# Fitting a minibinder to a tail fiber protein

The target, a tail fiber protein or one domain of it: MAYGISTWDANGVYNNYGIKPITVVGWNFLSAGQNSASFSYQVPPGMHVNYVISLDDGAISGPGRKIIASGNTITVTPTNSPEPNVYPSSNCYLIAYLEND

The starting minibinder, 88 residues long: SKGKRMSIKEAVEELAELAEEEGLKGEAVKNIVSIIASLFMKEPLSKKTAKLIIKAMDGEITYKDLEELLQALEEALKKHGADEVEIN

Predicted complex (target, then binder):
């Protein structure tokens, strides 16, 4: 069980809307050129996995990687399409966390 | 929730004290990591911050690393627009 924080601005107004109770549950390294992967996690009812990546390093030309979190799984697939959740095929850390549905 | 509202600096100091009491492998460090991650959800992490988070989750951080995490937390709270904080 994790604890979180609540925040108020200088006028005393509650402004916690951007701070969600999350729990970091794992990480994986993605090598430059690695565009296919699947990572699964233990996810309690009422929660789902999401991710954050590190800034990229050493990206290789060619297809990017689309990273999608759904339910208990983060998938990486190759793509040439410029769309949301598409990143350079770089060396980076993929950090997984749980958040409420 | 039984916390009290406090300044950013007071909240950071309280989290630091909890981390010292529980040790670098305790729950306080993991909670600090989670708060930082939630505050940086809007953009990719620096490699430095990502490595600190990973190190903390593996239980391998030093007290110098903890100081850097606490500095990152304070800066993130200020950028968020927080003036008062409650730990809950």

The site has three parts. The binder's C-terminal strand pairs with the target's backbone from G4 to W8. Binder helices 1 and 2 meet target Y3, and helix 2 continues across target I19, I22 and V24. The following loop and helix 3 cover a hydrophobic patch formed by target W27, V52, I53, Y93 and I95.

Every structure and outcome here is computed, with nothing measured in a lab. Each variant is built on the best design so far, the incumbent, and its substitutions are kept only if it is predicted to bind better.

## Around the target's aromatic residues

Problem: What do A28I in helix 2 and D58M in helix 3 do to the starting binder?

Solution: They are predicted to be tolerated, without benefit. The old side chains only graze target Y3 and W27, respectively, while the hydrophobic replacements rest against those rings. Elsewhere, binder M41 loses target Y97.

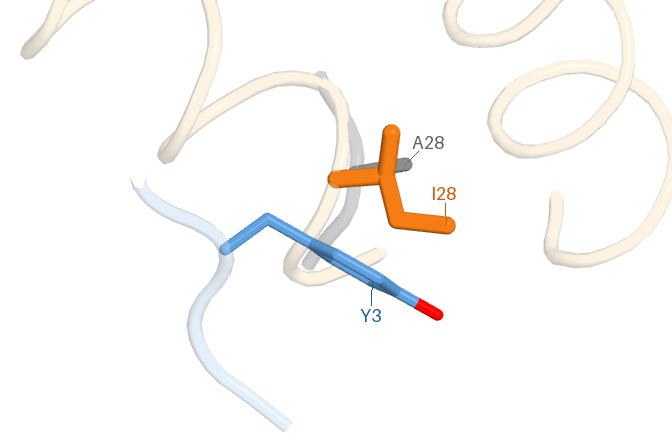
A28I beside target Y3, with the old side chain gray, the new one orange and the target blue. These views use one predicted model apiece and draw its polar contacts as dashes; the text goes by what most predictions agree on, which may be fewer bonds.

Problem: How does the binder fare with the loop substitutions R5Y and S46M?

Solution: It is predicted to bind worse. Tyrosine lies against target W8 as arginine did, and methionine just brushes target S54, where serine had no stable partner. These contacts do not explain the decline.

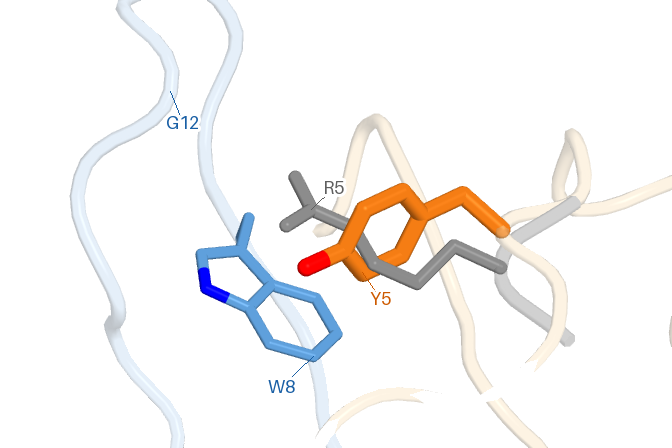
R5Y with target W8 and G12.

Problem: What about M41R and L45I, in the loop after helix 2?

Solution: This variant is predicted to bind better and becomes the incumbent. Binder I45 keeps leucine's contact with target V52 and its backbone hydrogen bond to target I53. Arginine leaves target Y97 and skims N16, G18 and I19. A charged side chain may suit this loosely held position, but the contacts show no clear source of the gain.

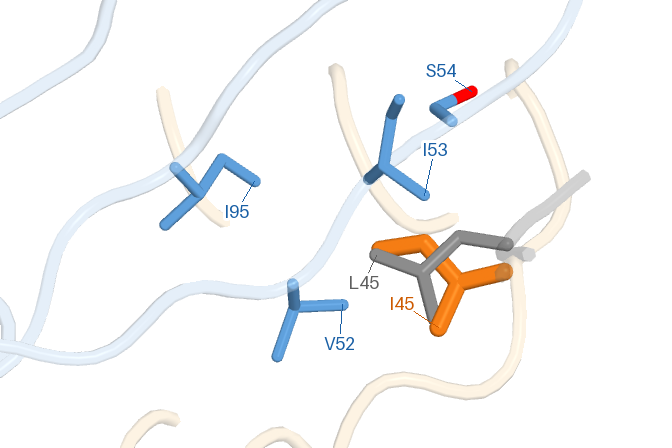
L45I among target V52, I53, S54 and I95.

Problem: Do K47T in helix 3 and E86I in the strand make a difference?

Solution: Predicted binding stays about level. Threonine settles against target Y93, which lysine scarcely reached. Isoleucine preserves glutamate's contact with target W8 and the backbone bond to target S6, which needs no particular side-chain group.

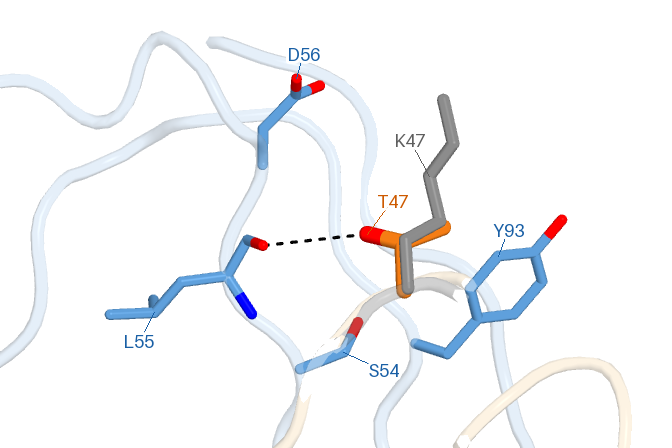
K47T with target S54, L55, D56 and Y93.

## The target's N-terminal stretch and the binder's central loop

Problem: What follows from N31R in helix 2, with L77N and H80Y in helix 4?

Solution: The combination is predicted to be severely damaging. Binder N31 hydrogen bonds to the backbone of target M1 and Y3, and binder H80 to target T7 and the N15 backbone. Their larger replacements lose those bonds and make only glancing contact. L77N puts a polar group at a position that hardly meets the target. Lost hydrogen bonding is a plausible cause, though no substitution is isolated.

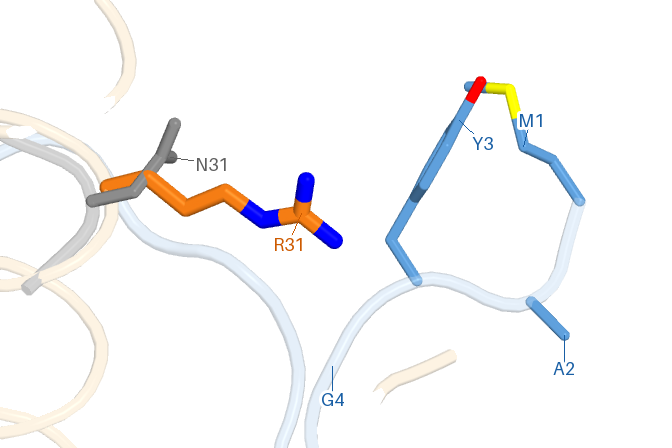
N31R beside target M1, A2, Y3 and G4.

Problem: How do V33I in helix 2 and E86W in the strand compare with the incumbent?

Solution: The variant is predicted to bind about as well. Isoleucine meets target V24 as valine did. Tryptophan retains the backbone pairing and target W8 contact and also leans on target S6, with no evident reward for the bulk.

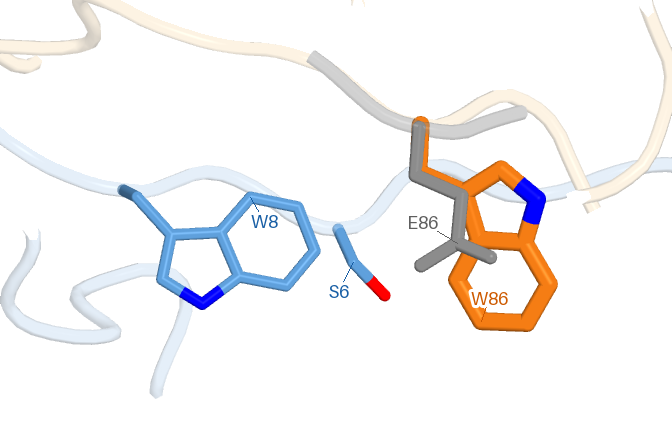
E86W with target S6 and W8.

Problem: What happens with the loop substitutions I45H and G81R, plus I87Y in the strand?

Solution: Predicted binding is far worse. Histidine still touches target V52, but its backbone bonds to target S54 instead of I53, and binder P44 loses target I53 and L55. The polar ring may unsettle the loop on this hydrophobic surface. However, position 87 also shifts from target Y3 to I5, while position 81 keeps its backbone bond to target N15.

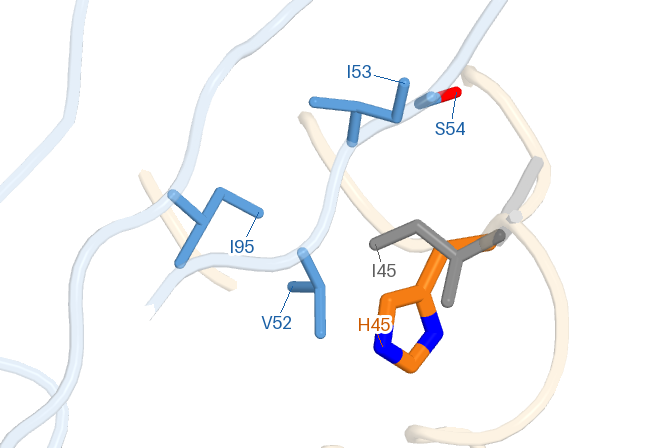
I45H among target V52, I53, S54 and I95.

Problem: What is the effect of K42G in the central loop and M57A in helix 3?

Solution: Both truncations together are predicted to be tolerated. Lysine only skirts the target around N50 and Y87, so there may be little to lose. Alanine still reaches target V24, as methionine did.

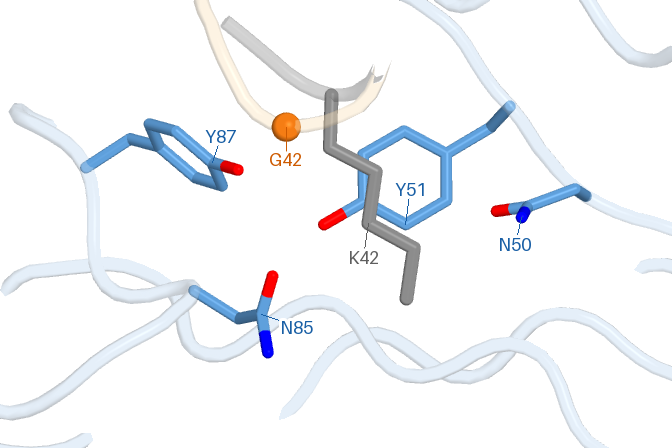
K42G with target N50, Y51, N85 and Y87.

Problem: Where do N31I in helix 2, K51L in helix 3 and D83H in the strand leave the design?

Solution: Predicted binding hardly moves. Isoleucine gives up asparagine's hydrogen bonds but stays against target Y3, suggesting that those bonds are dispensable. Leucine keeps the contact with target Y93, and histidine those with target W8, D9 and A10.

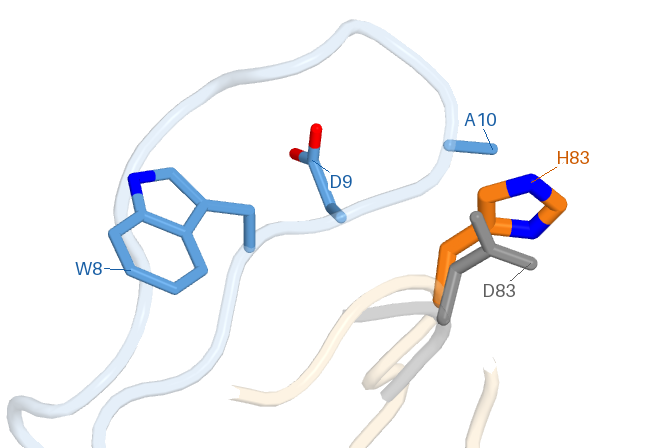
D83H beside target W8, D9 and A10.

Problem: How does the central loop take R41N and P44V?

Solution: The pair is predicted to be neutral. Asparagine replaces arginine's faint contacts with a hydrogen bond to target N50. Valine keeps proline's contact with target L55 but trades I53 for Y87. Binder S34 and S38 lose target I22, so gains and losses may cancel.

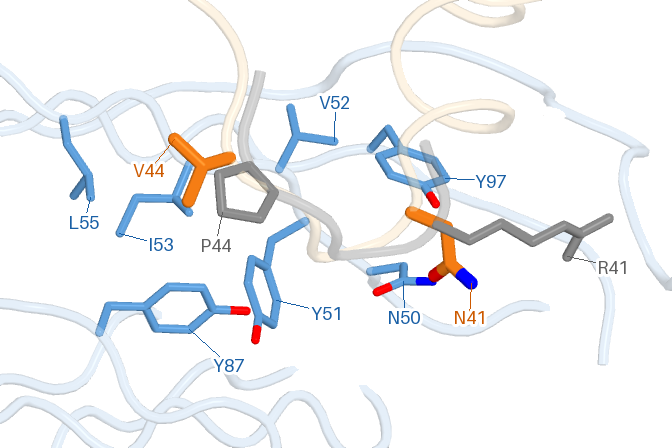
R41N and P44V with target residues including N50, I53, L55 and Y87.

## The target's hydrophobic sheet and its neighbors

Problem: What comes of V33A in helix 2, I45L in the loop and K47T in helix 3?

Solution: The set is predicted to be advantageous, and all three carry forward. Alanine lets go of target V24. The restored leucine keeps target V52 and I53, adding contact with S54 and a backbone bond to L55, while threonine sits against target Y93. K47T brought no gain alongside E86I, and the reverse change at 45 was part of an earlier improvement, so the benefit may depend on the combination.

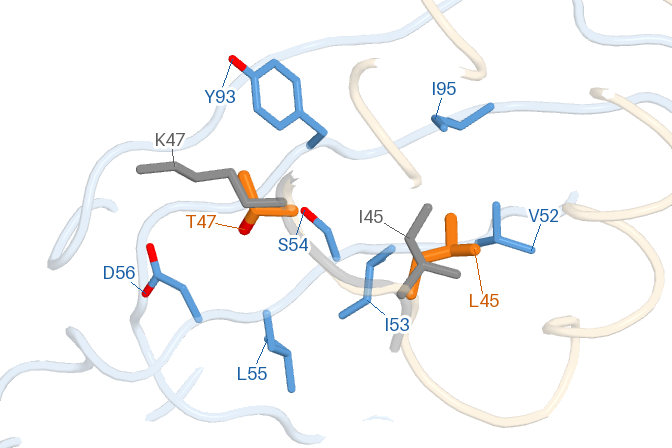
I45L and K47T with target residues including V52, I53, S54, L55 and Y93.

Problem: How does this incumbent respond to S34A in helix 2 and E86I in the strand?

Solution: The variant is predicted to bind worse. Alanine keeps target I22 but loses P21, and position 86 holds its contacts with target S6 and W8. Since E86I was tolerated before, suspicion falls on removing the serine hydroxyl, although the background has changed too.

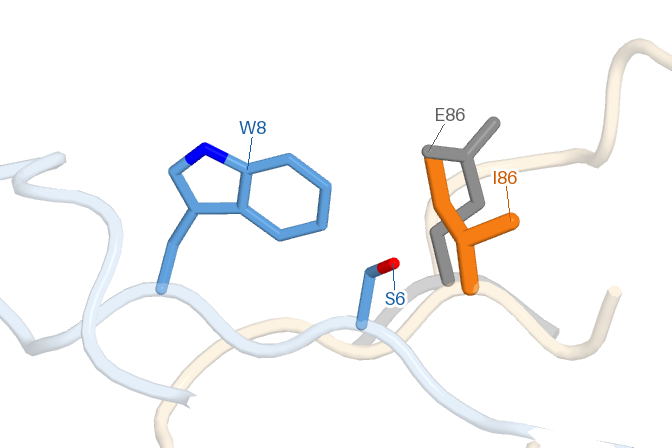
E86I with target S6 and W8.

Problem: What do T47Y and I54V do in helix 3?

Solution: They are predicted to be highly damaging. Tyrosine reaches beyond target Y93 to L55 and D56, and valine still meets target W27, Y93 and I95. The binder's backbone at 45 to 47 now bonds to target S54, while binder P44 loses target L55. The large ring may displace the loop, or valine may fill its space less well.

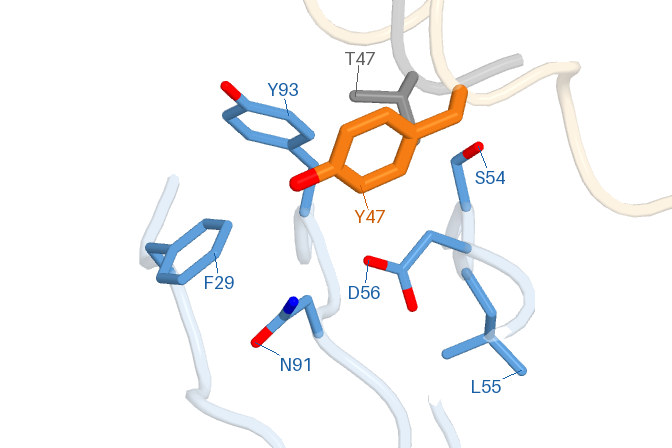
T47Y with target residues including S54, L55, D56 and Y93.

Problem: And if I54V comes with R41A in the loop instead?

Solution: This design is predicted to bind worse than the incumbent. Valine holds target W27 and Y93 but loses I95. Arginine rests on target Y97 in this incumbent, and alanine scarcely reaches it. Either shortened side chain could leave the interface less well filled.

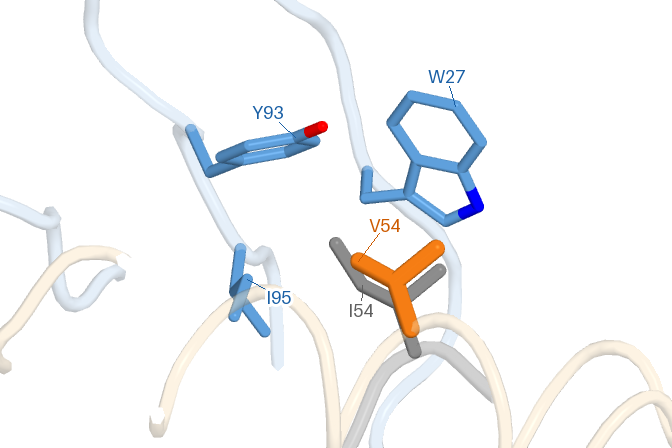
I54V beside target W27, Y93 and I95.

Problem: What is the result of A37M in helix 2 and E84W in the strand?

Solution: The variant is predicted to bind better and takes over as incumbent. Alanine touched only target I22, whereas flexible, hydrophobic methionine also reaches V24 and I95. Tryptophan keeps the backbone bond to target W8 and adds packing against that residue. Both plausibly bury more nonpolar surface, and their contributions cannot be separated.

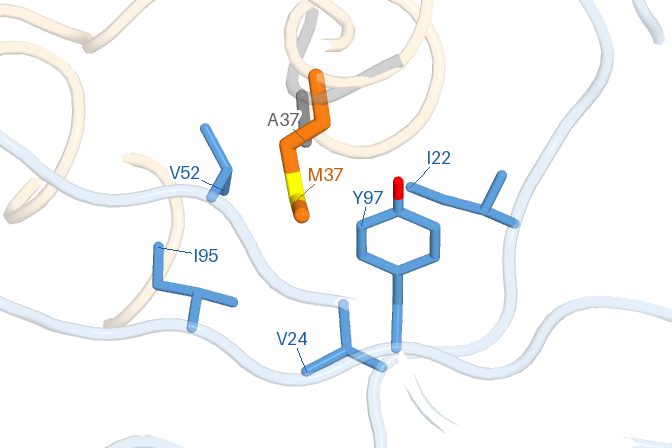
A37M among target I22, V24, V52, I95 and Y97.

Problem: How do L45W in the loop, I54L in helix 3 and W84Y in the strand fare?

Solution: Together they are predicted to bind far worse. All three positions retain their partners, with tryptophan adding target I95 and tyrosine adding target A10. Binder M37 loses target I95, however, which hints that the large ring crowds the patch. Leucine's different branching at 54 could also matter.

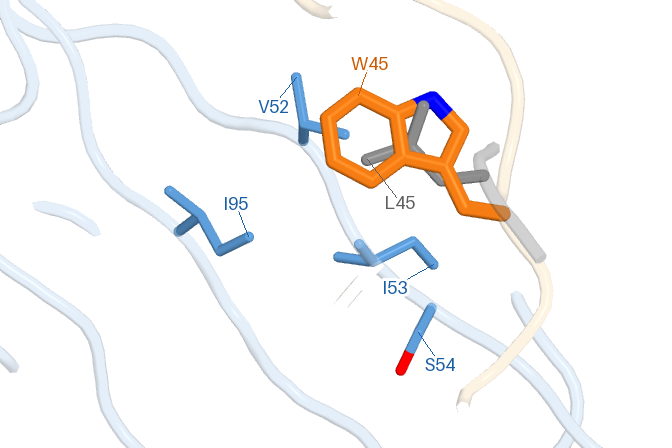
L45W with target V52, I53, S54 and I95.

## Back to the target's N-terminal stretch

Problem: What happens with L15F in helix 1, K42F in the loop and D83A in the strand?

Solution: The trio is predicted to be damaging. Binder F15 adds target I5 to the Y3 contact, but binder F42 finds no stable partner, possibly leaving a hydrophobic ring exposed. Alanine keeps the strand pairing and loses aspartate's hydrogen bond to the target A10 backbone. Binder I35 also loses target G4 and I19, so no single cause stands out.

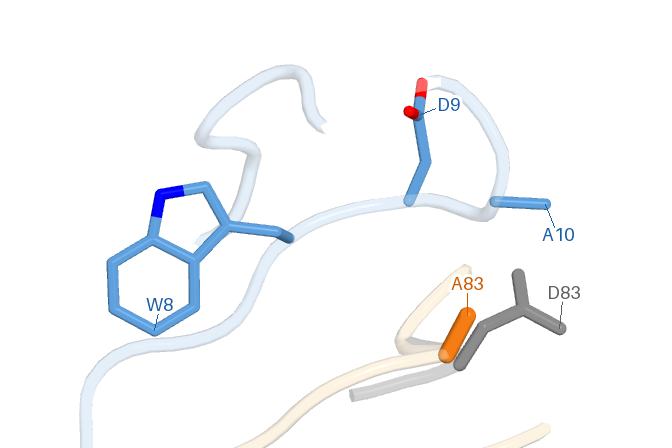
D83A beside target W8, D9 and A10.

Problem: Do L15I in helix 1 and N31W in helix 2 shift the balance?

Solution: Predicted binding is essentially unchanged. Position 15 loses target Y3. Tryptophan still bonds to that residue's backbone, but lies on target G4, I5 and P21 instead of A2 and Y3. The effects may offset each other.

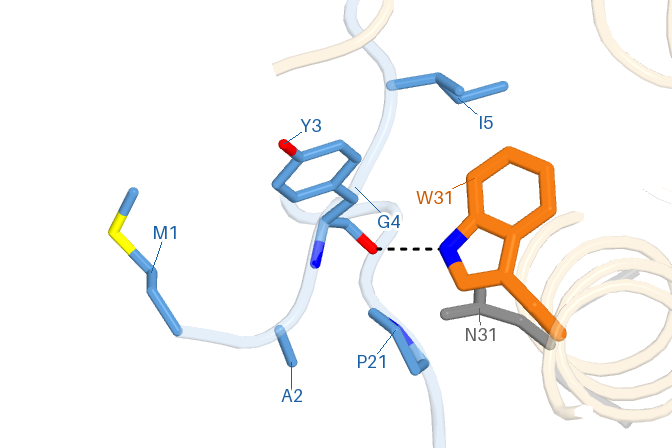
N31W with target residues including Y3, G4, I5 and P21.

Problem: What about R41H in the loop and D83E in the strand?

Solution: These are predicted to be tolerated, and the incumbent stays. Histidine, like arginine, only brushes the target near Y17. Glutamate keeps target W8, D9 and A10 but loses the hydrogen bond to A10, suggesting that this loss alone does not explain the D83A variant's decline.

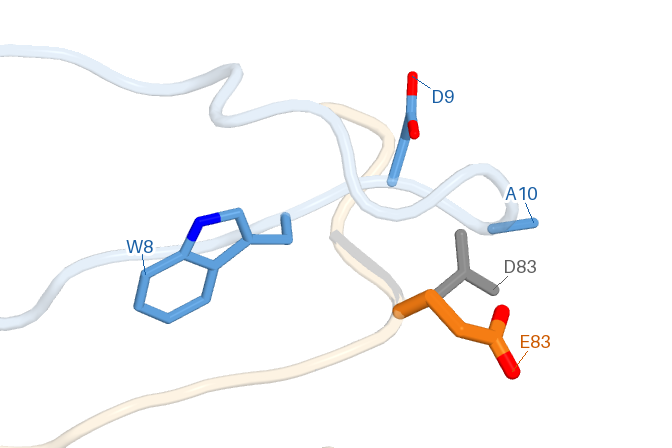
D83E beside target W8, D9 and A10.

## The whole interface

The best design is the variant that introduces A37M and E84W: SKGKRMSIKEAVEELAELAEEEGLKGEAVKNIASIIMSLFRKEPLSTKTAKLIIKAMDGEITYKDLEELLQALEEALKKHGADWVEIN

It differs from the start by V33A, A37M, M41R, K47T and E84W, with leucine restored at 45. It is predicted to bind far better than the starting design, and its interface is modelled with confidence.

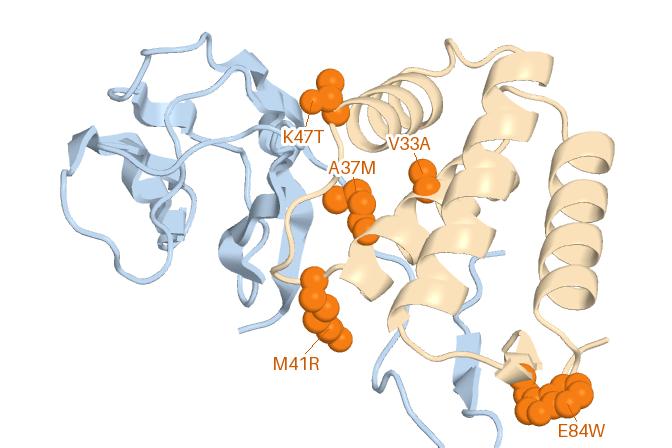
The final complex, with the target pale blue, the binder pale orange and side chains that differ from the start as orange spheres.

The predictions favor backbone pairing supported by well-fitted hydrophobic side chains. Binder residues 83 to 88 pair with the target from G4 to W8, and binder L45 bonds to the backbone of target I53 and L55. Around these anchors, the favored combination has tryptophan at binder position 84 against target W8, methionine at 37 spanning target I22, V24 and I95, and compact threonine at 47 on target Y93. It retains binder I54 across target W27, Y93 and I95, and the small, polar binder S34 beside target P21 and I22.

Binder positions 31, 33, 41, 57, 83 and 86 each accept some change in the models. The predictions argue against rings at binder positions 45 and 47, replacing I54 or S34, and disturbing N31, L77 and H80 together, although each warning comes from substitutions made in combination. Extra contacts alone are a poor guide: this target appears to favor added bulk only where it leaves the neighboring packing and backbone pairing intact.